# Side-chain swaps in an antibody against an ATP-binding cassette protein

The target is an ATP-binding cassette domain-containing protein from Actinomycetes bacterium.

Target sequence (residues unprefixed below): MSLVLQGQVGRGEFSREVDVTVQHGEILAIVGENGSGKSTVLQTIAGIAALKSGRLSFDNVVWDEPITKIFTPAQDRHCGVVFQDLRLFPHLSLVANVAYGLRSSGMSKQEAHARAAQELTLVGLDELADRKPEQVSGGERQRVALARALVLRPPVLLLDEPFASVDVSSRQGLRDLLPSLVQGYQGSVVLVSHDPEDVQALATNILAFG

Starting antibody Fv (heavy chain H: and light chain L:, each numbered sequentially): VH: QVQLKQSDAELVKPGASVKISCKASGYKFTDSFLHWVKQKPEQGLDWIGYILPPLDSIKYNEKFKDKVTLTADKSSSTASMHLNSLTSEDSAVYFCKRKLRYLEYWGQGTTLTVSS VL: DILMTQSHKFMSTSVGDRVSITCKASQDISKSLAWYQQKPGRSPKVLIYSATNRQTGVPDRFTGSGSGTDFTLTISNVQSEDLTDYFCQQIRETPFTFGVGTKLELK

A model of the two together, with the target as the first chain:
């Protein structure tokens, strides 16, 4: 069972043919130069942008197919998304950031925080749970964003340049962490990156925009 | 099924250049890295470098940077390794290798003999 | 460069025995290690990936263990076809270096 995207992805006059399948437990890396359409693919899977033509499905459930007028709204796809700018809530603690989606789905404050604390342990930040995003490093903020995206156990995880602001030592921690987290929950992962060495270390499959 | 077919054995003189080819079939050539490995008799393996064909993204082991040039031809699904200024130390078996997730697919090897 | 050390170039064993081949990395490589078997005149064959995971089609008698810097390939109930060469390789960072190999021989 898999994420399948076959069709034209684009915005305005930009358009690119895409044919990808991402199995459960796989990490697809989309590589290429800036402006090649990598983020547009992520936005299309997430439901932020509409597919121009063709079909997007997950486990044979159609999310986007223009010819049949099917478009599942982003909130109903339940994708985990980590943006390049992370978008953590600066007024919330790390644990509250991770718990946010659980609370929004109706989970009690106590249960959501317990689950979020467990997720922070998985990314090695349990001792920093009460800190605010401004009180931790860029690499630590990135781990919080990953924990927040994963706490809901999304069927699809979308990562937009997650290594872009991470120093060398923090990058290695993410290289070790991400494969184990994906294997544990068996989700489909799409990673946008411009660094071939990080892609070589993490990706199970590669789509090159060149 | 994935196959990597390498060019035939070469016997060359010192100072010459040689190109060893690796033709891929059974997978999408543009969706994987291709690695090159050197093996001398009675010795271990040396990783030479990799190429990502559609981007010509190449990484060399510094040990081979001035000896080896890696190229790829997307239209023929063929990766190539050019070795220059050959000496007897370049006599070895050279392998190309593709890795898909946890599976590795190796070429059969190309024996290079540098002899006067 | 990460140096991979296989301390025994040759090891003697008998069919049916248990043998352990070791590999040491000069720095922490976590579980980013593969074990290879190579028979004469053949390409290397991956036996173990990610330090501990057996590749598809590899017999249960092959077991990988270790993390960090110290790694072991254990062959239980050695068969005659196992009397060949074994290499480790780190895939943590370029250059992706190999050990020099261990040749397993009949005692």
């Amino acid at each position: 069972m898999s994420l399948v995207l076959q069709g034209q992805v684009g915005r305005g006059e930009f358009s690119r043919e895409v044919d990808v399948t991402v199995q459960h437990g796989e990490i697809l890396a989309i590589v290429g130069e800036n402006g090649s359409g990598k983020s547009t693919v992520l936005q299309t899977i997430a439901g932020i942008a509409a597919l121009k033509s063709g079909r997007l499905s997950f486990d044979n459930v159609v999310w986007d197919e223009p010819i049949t007028k099917i478009f599942t709204p982003a909130q109903d796809r339940h994708c985990g998304v980590v943006f390049q700018d992370l978008r953590l809530f600066p007024h919330l603690s790390l644990v509250a950031n991770v718990a946010y989606g659980l609370r929004s789905s109706g989970m009690s404050k106590q249960e959501a925080h317990a689950r979020a604390a467990q997720e922070l342990t998985l990314v090695g930040l349990d001792e920093l749970a009460d800190r605010k995003p401004e009180q931790v490093s860029g690499g630590e903020r990135q781990r919080v964003a990953l924990a927040r995206a994963l706490v809901l156990r999304p069927p699809v995880l979308l990562l937009d340049e997650p290594f872009a602001s991470v120093d060398v030592s923090s990058r290695q921690g993410l290289r070790d962490l991400l494969p184990s987290l994906v294997q544990g929950y068996q989700g489909s992962v799409v990673l946008v990156s411009h660094d071939p060495e990080d892609v070589q270390a993490l990706a199970t499959n590669i789509l090159a925009f060149g | 099924q994935v196959q990597l077919k390498q060019s035939d054995a070469e016997l060359v003189k010192p100072g010459a250049s040689v190109k060893i080819s690796c033709k891929a079939s059974g997978y999408k050539f543009t969706d994987s890295f291709l690695h090159w490995v050197k093996q001398k008799p009675e010795q271990g393996l040396d990783w030479i470098g990799y190429i990502l064909p559609p981007l010509d993204s190449i990484k060399y082991n510094e040990k081979f940077k001035d000896k080896v040039t890696l190229t790829a031809d997307k239209s023929s699904s063929t990766a190539s390794m050019h070795l220059n200024s050959l000496t007897s130390e370049d006599s070895a078996v050279y392998f190309c290798k593709r890795k898909l997730r946890y599976l590795e697919y190796w070429g059969q090897g190309t024996t290079l003999t540098v002899s006067s | 460069d990460i140096l991979m050390t296989q301390s025994h170039k040759f090891m003697s064993t008998s069919v049916g025995d248990r043998v352990s081949i070791t590999c040491k990395a000069s720095q922490d490589i976590s579980k980013s290690l593969a074990w290879y078997q190579q028979k004469p005149g053949r390409s290397p064959k991956v036996l173990i990936y990610s330090a501990t995971n057996r590749q598809t089609g590899v017999p249960d008698r092959f077991t990988g263990s270790g993390s960090g810097t110290d790694f072991t390939l254990t062959i239980s109930n050695v068969q005659s076809e196992d009397l060949t060469d074994y290499f480790c390789q780190q895939i943590r960072e370029t250059p992706f270096t190999f050990g020099v190999g261990t040749k397993l021989e009949l005692k």

Every structure and outcome here comes from computation, and none from measurement.

## Trial 1: H:R101Y

Does H:R101Y show enhanced affinity over the parent sequence, here the starting antibody?

Prediction: No, diminished.

H:Arg101, in CDR-H3, rests against Thr204. Tyrosine only grazes Gln200, Ala203 and Thr204, and H:Ser57 loses Pro196. A rigid ring may fit here less well than arginine's flexible, charged chain.

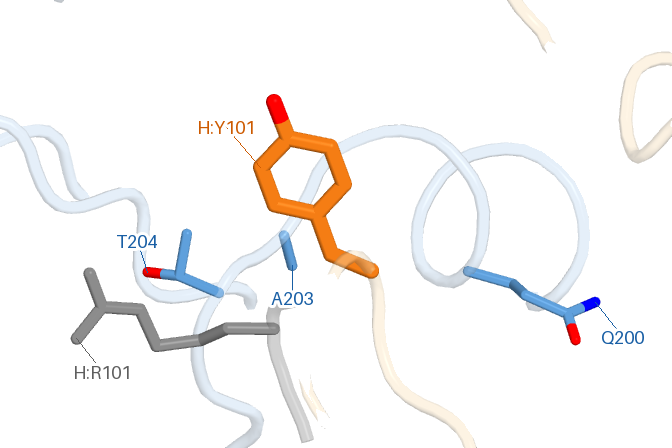
H:R101Y near Gln200, Ala203 and Thr204, with the old binder overlaid on the new pose, the old side chain gray, the new one orange and target residues blue. Here and below, any dashes link polar atoms that lie close in one sampled model; only those that persist from model to model count as bonds in the text.

## Trial 2: H:L52F

What is the expected binding outcome of H:L52F?

Prediction: Probably improved binding.

H:Leu52, in CDR-H2, just brushes Ile206. Phenylalanine reaches Val31, Pro196, Val199 and Ile206, while H:Leu55 picks up Pro196. The larger ring seems to cover a hydrophobic patch that leucine leaves underfilled. This variant becomes the parent sequence.

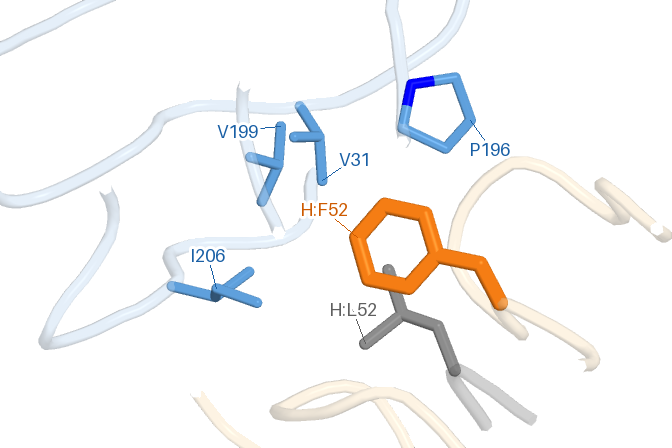
H:L52F with Val31, Pro196, Val199 and Ile206.

## Trial 3: H:L100K

Is the H:L100K variant a stronger or weaker binder than the parent sequence?

Prediction: Weaker.

H:Leu100, in CDR-H3, nestles against Ala203, Thr204 and Ile206, whereas lysine only skims Thr204 and Asn205. The hydrogen bond from H:His35 to Gln200 also disappears, as does H:Arg101's contact with Ala203. This uncharged surface probably offers little to offset burying a charge.

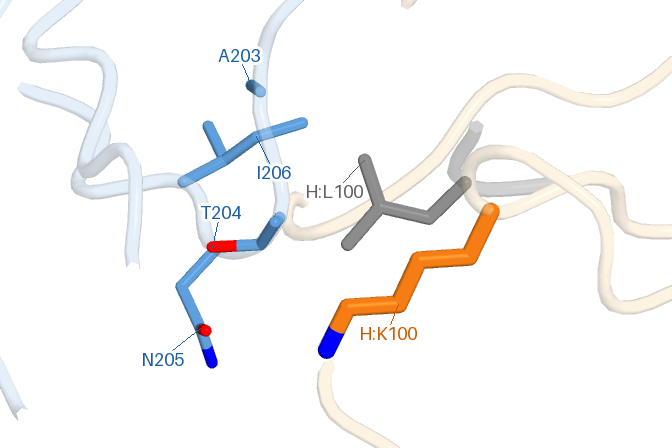
H:L100K with Ala203, Thr204, Asn205 and Ile206.

## Trial 4: L:R92L

Does L:R92L improve complementarity at the interface with the target?

Prediction: No, binding worsens.

L:Arg92, in CDR-L3, lies against Gln172 and forms a salt bridge with Asp176. Leucine keeps only Gln172, and L:Phe96 loses Gln200. H:Arg101 gains Pro179 and a backbone hydrogen bond with Gln200, but these apparently cannot replace the charge pair.

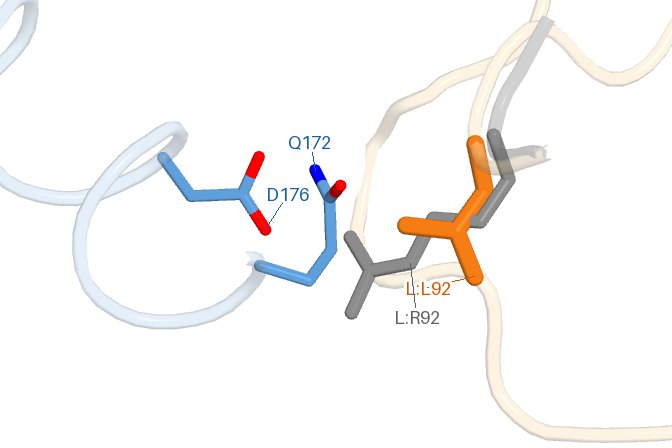
L:R92L with Gln172 and Asp176.

## Trial 5: H:F33I

Does H:F33I show enhanced affinity over the parent sequence?

Prediction: Yes, enhanced.

H:Phe33, in CDR-H1, touches Pro196, Val199 and Gln200, and isoleucine keeps only Gln200. H:Leu55 also loses Pro196, and L:Phe96 loses Gln200. However, H:Tyr50 now settles against Glu197, H:Lys99 against Gln200 and H:Leu100 against Val199. The smaller side chain may let its neighbours close in. The parent sequence now carries H:L52F/H:F33I.

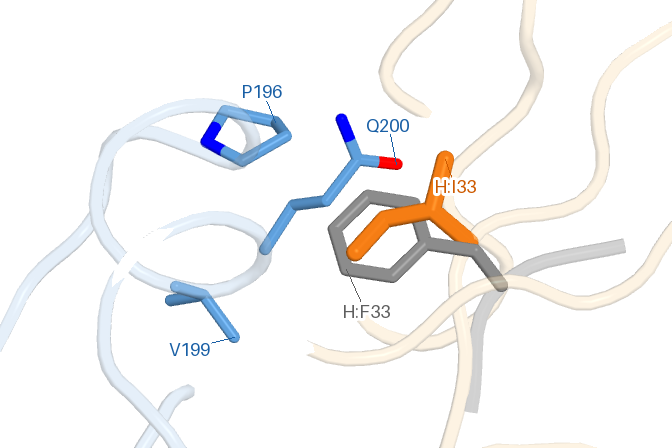
H:F33I with Pro196, Val199 and Gln200.

## Trial 6: L:T94F

What is the expected binding outcome of L:T94F?

Prediction: Probably diminished binding.

L:Thr94, in CDR-L3, hardly reaches Glu197. Phenylalanine presses against it, and H:Leu55 regains Pro196. But H:Tyr50 loses both its packing and its hydrogen bond with Glu197, and H:Lys99 loses Gln200. The ring seems to displace a better partner for the glutamate.

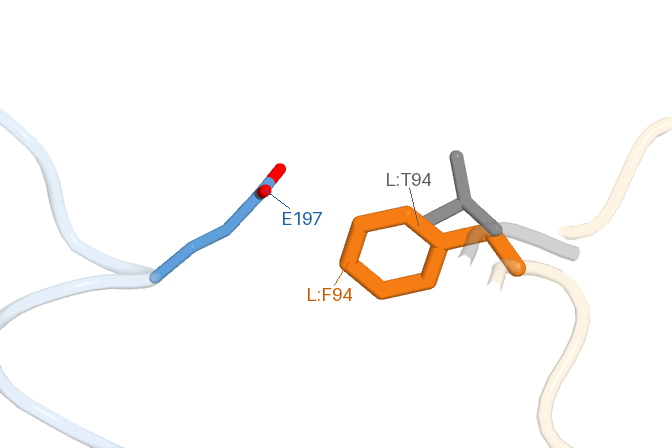
L:T94F with Glu197.

## Trial 7: H:R101W

Is the H:R101W variant a stronger or weaker binder than the parent sequence?

Prediction: Weaker.

H:Arg101 now runs along Leu202, Ala203 and Thr204, with a backbone hydrogen bond to Gln200. Tryptophan keeps that bond and Leu202, trading the rest for Ile27, Pro179 and Ala201. H:Tyr102 takes up Thr204, and L:Arg92 hydrogen-bonds to Gln172. These gains suggest a better fit, so the contacts do not readily explain the result.

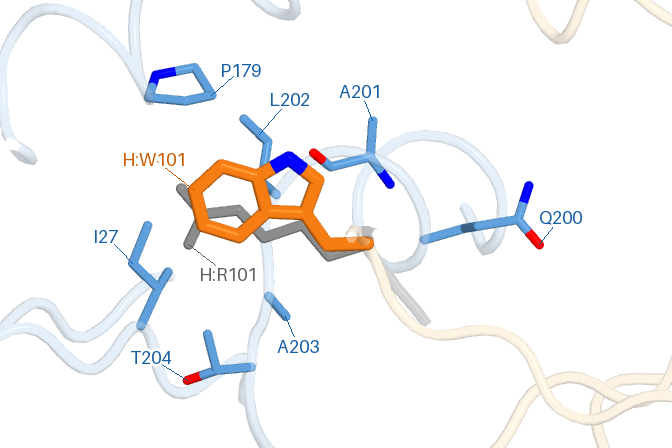
H:R101W with Ile27, Pro179 and the stretch from Gln200 to Thr204.

## Trial 8: L:S32N

Does L:S32N improve complementarity at the interface with the target?

Prediction: No, binding is essentially unchanged.

L:Ser32, in CDR-L1, lightly touches Gln172 and Asp176. Asparagine hydrogen-bonds to Asp176, while H:Ile33 gains Pro196 and H:Arg101 bonds to the Leu202 backbone. New hydrogen bonds may add little when they replace bonds to water. The parent sequence keeps serine.

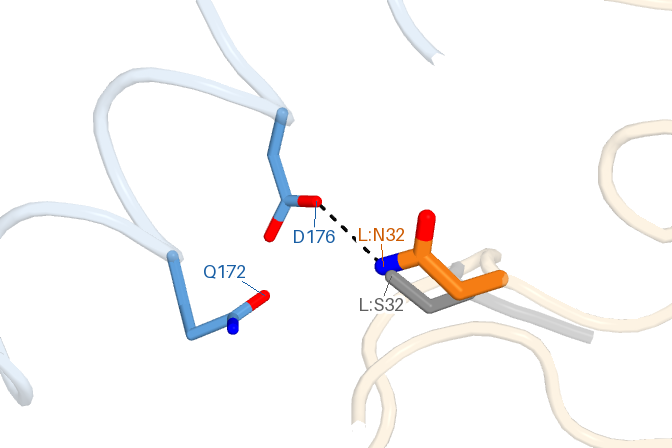
L:S32N with Gln172 and Asp176.

## Trial 9: L:F96W

Does L:F96W show enhanced affinity over the parent sequence?

Prediction: Yes, enhanced.

L:Phe96, in CDR-L3, makes only glancing contact with Glu197 and Gln200. Tryptophan sits firmly against Glu197, although H:Arg101 loses Leu202. The larger indole plausibly fills a gap without dislodging H:Tyr50. The parent sequence becomes H:L52F/H:F33I/L:F96W.

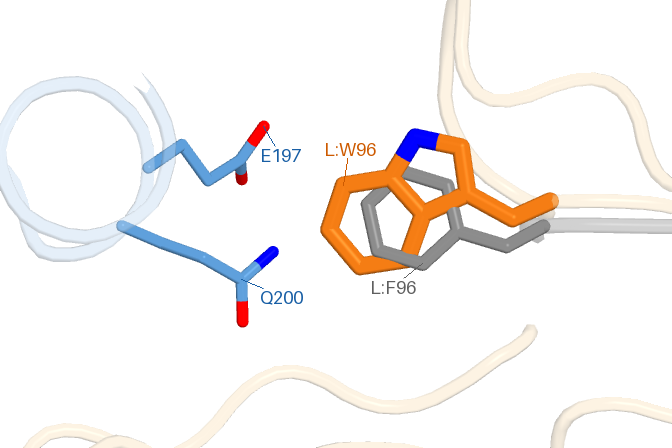
L:F96W with Glu197 and Gln200.

## Trial 10: H:L100G

What is the expected binding outcome of H:L100G?

Prediction: Probably greatly diminished binding.

H:Leu100 now contacts Val199, Ala203, Thr204, Asn205 and Ile206, and glycine holds on to none of them. H:Pro54 also loses Val31, though H:Ile33 gains Pro196. Removing the side chain likely leaves a cavity and loosens the loop. Together with the lysine result, this points to a hydrophobic anchor.

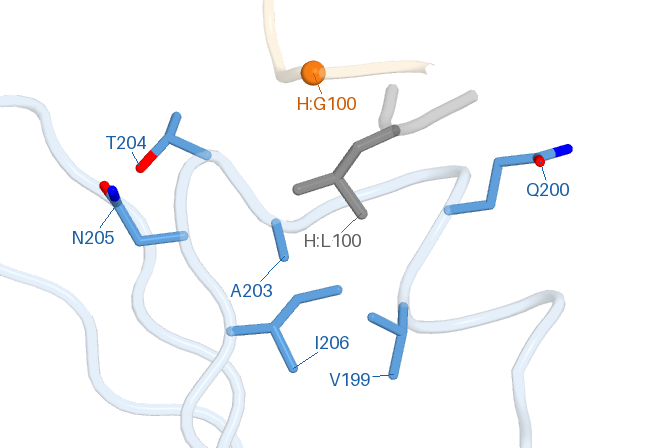
H:L100G with Val199, Gln200 and the stretch from Ala203 to Ile206.

## Trial 11: L:T94F

With L:Trp96 now present, is the L:T94F variant a stronger or weaker binder than the parent sequence?

Prediction: Weaker.

Phenylalanine again turns threonine's faint contact with Glu197 into a firm one, but this time L:Trp96 loses that residue. H:Arg101 also loses Thr204, and L:Ser32 loses a hydrogen bond that it makes to Asp176 in this parent. H:Asp31 gains Ile206 and H:Lys99 gains a backbone hydrogen bond to Gln200. In both backgrounds, the ring appears to crowd a neighbour away from Glu197.

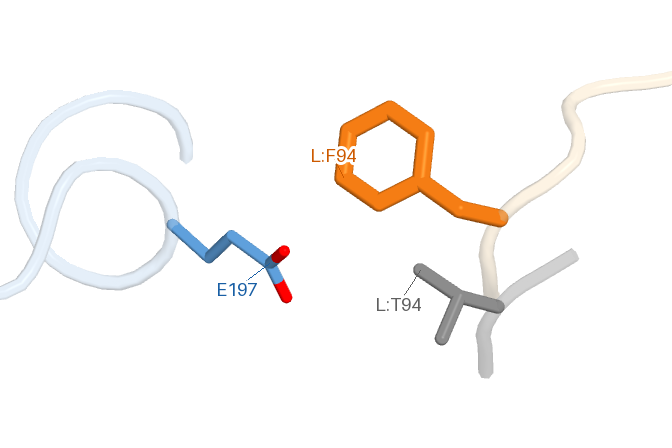
L:T94F with Glu197.

## Trial 12: H:D31S

Does H:D31S improve complementarity at the interface with the target?

Prediction: No, binding stays about the same.

H:Asp31, in CDR-H1, grazes Ile206, and serine is similarly loose against Asn205 and Ile206. H:Leu100 loses Val199 at no apparent cost. The position seems too peripheral for its charge to matter, and aspartate stays.

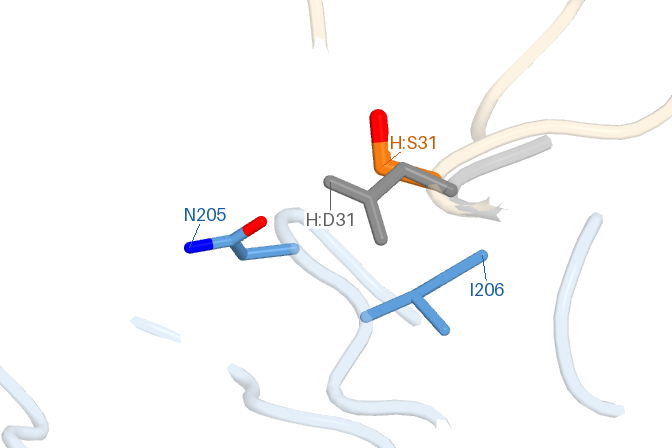
H:D31S with Asn205 and Ile206.

## Trial 13: H:H35E

Does H:H35E show enhanced affinity over the parent sequence?

Prediction: No, diminished.

H:His35, in CDR-H1, hydrogen-bonds to Gln200, while glutamate finds no lasting partner on the target. H:Leu100 loses Val199, though H:Ile33 gains Pro196 and H:Arg101 gains Leu202. The lost bond is a likely cause, perhaps compounded by adding negative charge near an acidic surface.

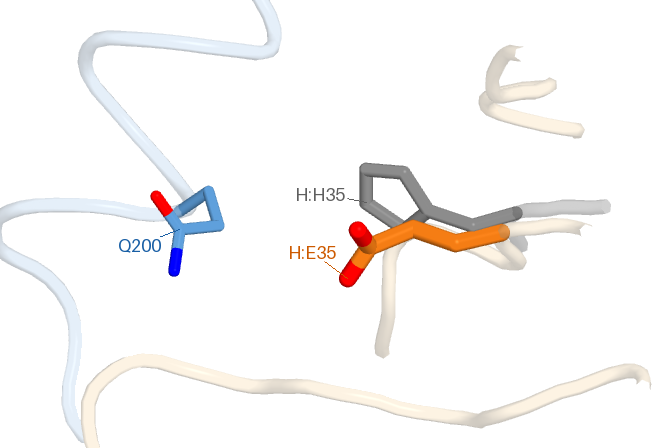
H:H35E with Gln200.

## Trial 14: H:R101F

What is the expected binding outcome of H:R101F?

Prediction: Probably diminished binding.

In this parent, H:Arg101 touches Pro179 and Thr204. Phenylalanine keeps the backbone bond to Gln200 but shifts to Ala201 and Leu202, leaving Thr204 to H:Tyr102. Like the other aromatics tried here, it gives up both the positive charge and a firm hold on Thr204, and either could matter.

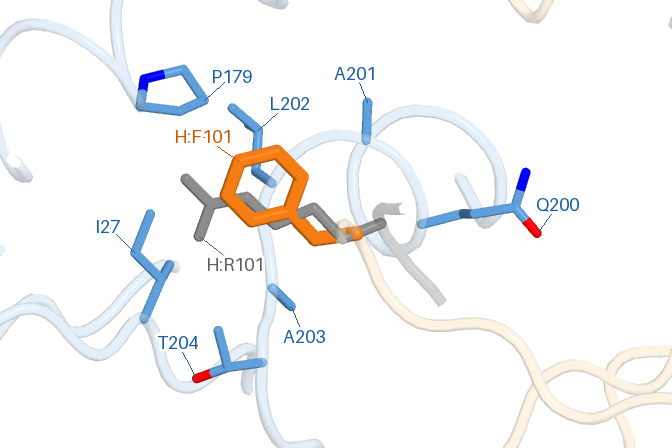
H:R101F with Ile27, Pro179 and the stretch from Gln200 to Thr204.

## Trial 15: H:I33F

Is the H:I33F variant a stronger or weaker binder than the parent sequence?

Prediction: Weaker.

Restoring phenylalanine adds Pro196 and Val199 to isoleucine's contact with Gln200, and H:Arg101 gains Leu202. Yet H:Lys99 loses Gln200, H:Leu100 loses Val199, and L:Ser32 loses its bond to Asp176. This largely mirrors trial 5, supporting the idea that the ring makes its contacts at its neighbours' expense.

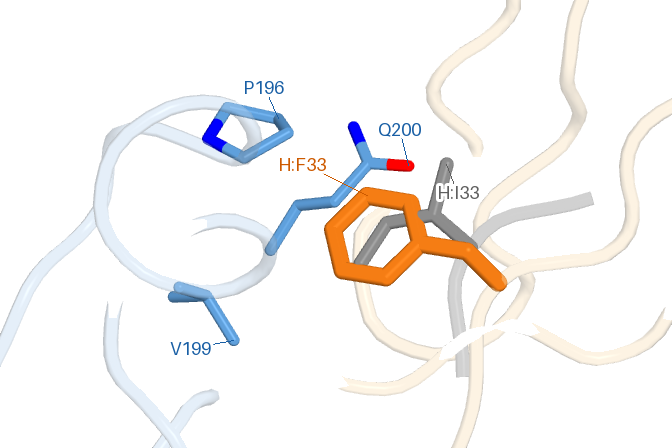
H:I33F with Pro196, Val199 and Gln200.

## Trial 16: H:R101L

Does H:R101L improve complementarity at the interface with the target?

Prediction: No, binding worsens.

Leucine preserves the backbone bond to Gln200 but exchanges arginine's Pro179 and Thr204 contacts for Leu202. Since leucine has no ring, aromatic bulk cannot be the whole problem here. Arginine's reach or charge may count, although it shows no salt bridge.

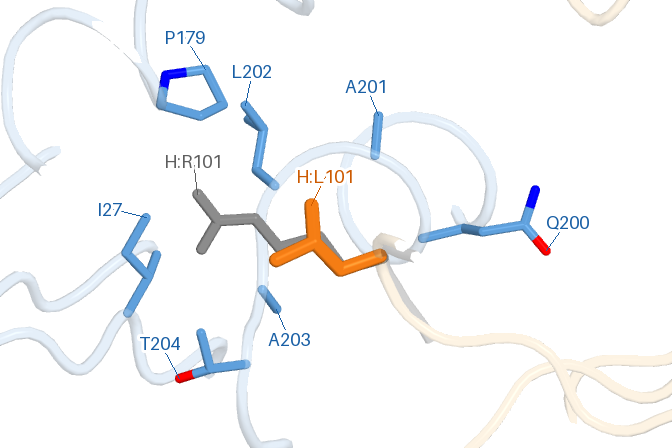
H:R101L with Ile27, Pro179 and the stretch from Gln200 to Thr204.

## Trial 17: H:Y50R

Does H:Y50R show enhanced affinity over the parent sequence?

Prediction: No, diminished.

H:Tyr50, in CDR-H2, lies against Pro196 and Glu197 and hydrogen-bonds to the latter. Arginine keeps Pro196 and forms a salt bridge with Glu197 but no longer packs against it, while H:Asp31 gains Ile206. H:Lys59 already pairs with Glu197 in the parent, so another charge may be worth less than the ring's fit.

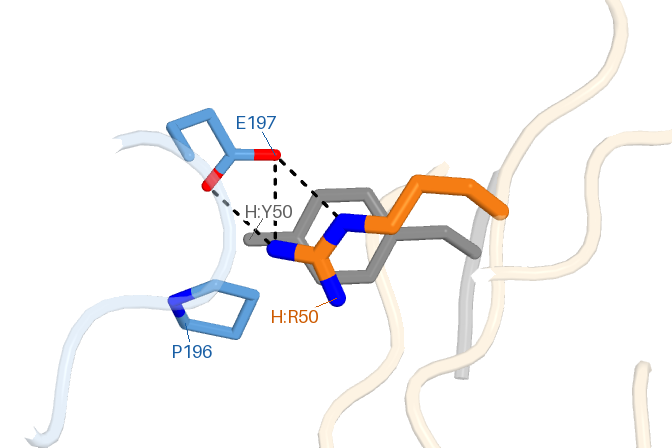
H:Y50R with Pro196 and Glu197.

## The best design and what the target wants

The best design carries H:L52F/H:F33I/L:F96W. It is predicted to bind far better than the starting antibody, and its interface is modelled with confidence.

Final sequence: VH: QVQLKQSDAELVKPGASVKISCKASGYKFTDSILHWVKQKPEQGLDWIGYIFPPLDSIKYNEKFKDKVTLTADKSSSTASMHLNSLTSEDSAVYFCKRKLRYLEYWGQGTTLTVSS VL: DILMTQSHKFMSTSVGDRVSITCKASQDISKSLAWYQQKPGRSPKVLIYSATNRQTGVPDRFTGSGSGTDFTLTISNVQSEDLTDYFCQQIRETPWTFGVGTKLELK

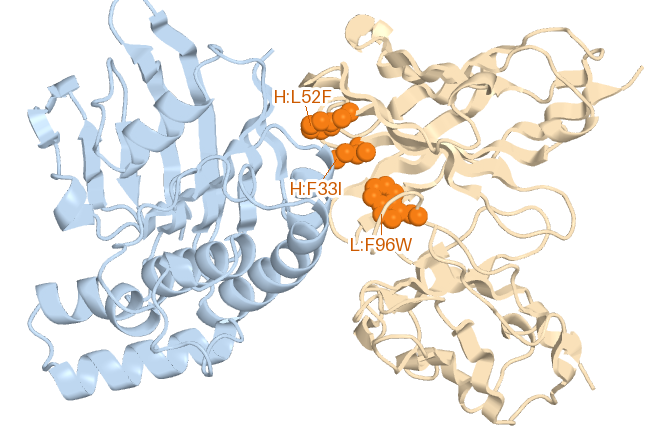
The final complex, with the target pale blue, the antibody pale orange and the side chains changed by H:L52F/H:F33I/L:F96W as orange spheres.

The predictions favor hydrophobic side chains over the target's strands and the adjoining helix. H:Phe52 covers Val31, Pro196 and Ile206, while H:Leu100 anchors against Val199 and the stretch from Ala203 to Ile206. H:Pro54 and H:Leu55, never swapped, extend this surface.

Around Gln200, they favor a compact H:Ile33, which seems to leave room for H:Lys99, and the hydrogen bond from H:His35. Glu197 is best served by H:Tyr50 and L:Trp96 alongside the H:Lys59 salt bridge, with a small residue at L:94. Arginine is preferred at L:92, where it pairs with Asp176, and at H:101, where it outperforms every replacement tried. H:31 and L:32 tolerate the small polar swaps tested.

The predictions argue against charging or removing the H:100 anchor, making H:35 acidic, trading H:Tyr50 for arginine, or replacing H:Arg101 or L:Arg92 with a hydrophobic residue. They also disfavor phenylalanine at H:33 and L:94, where its extra contacts appear to cost neighbouring residues theirs.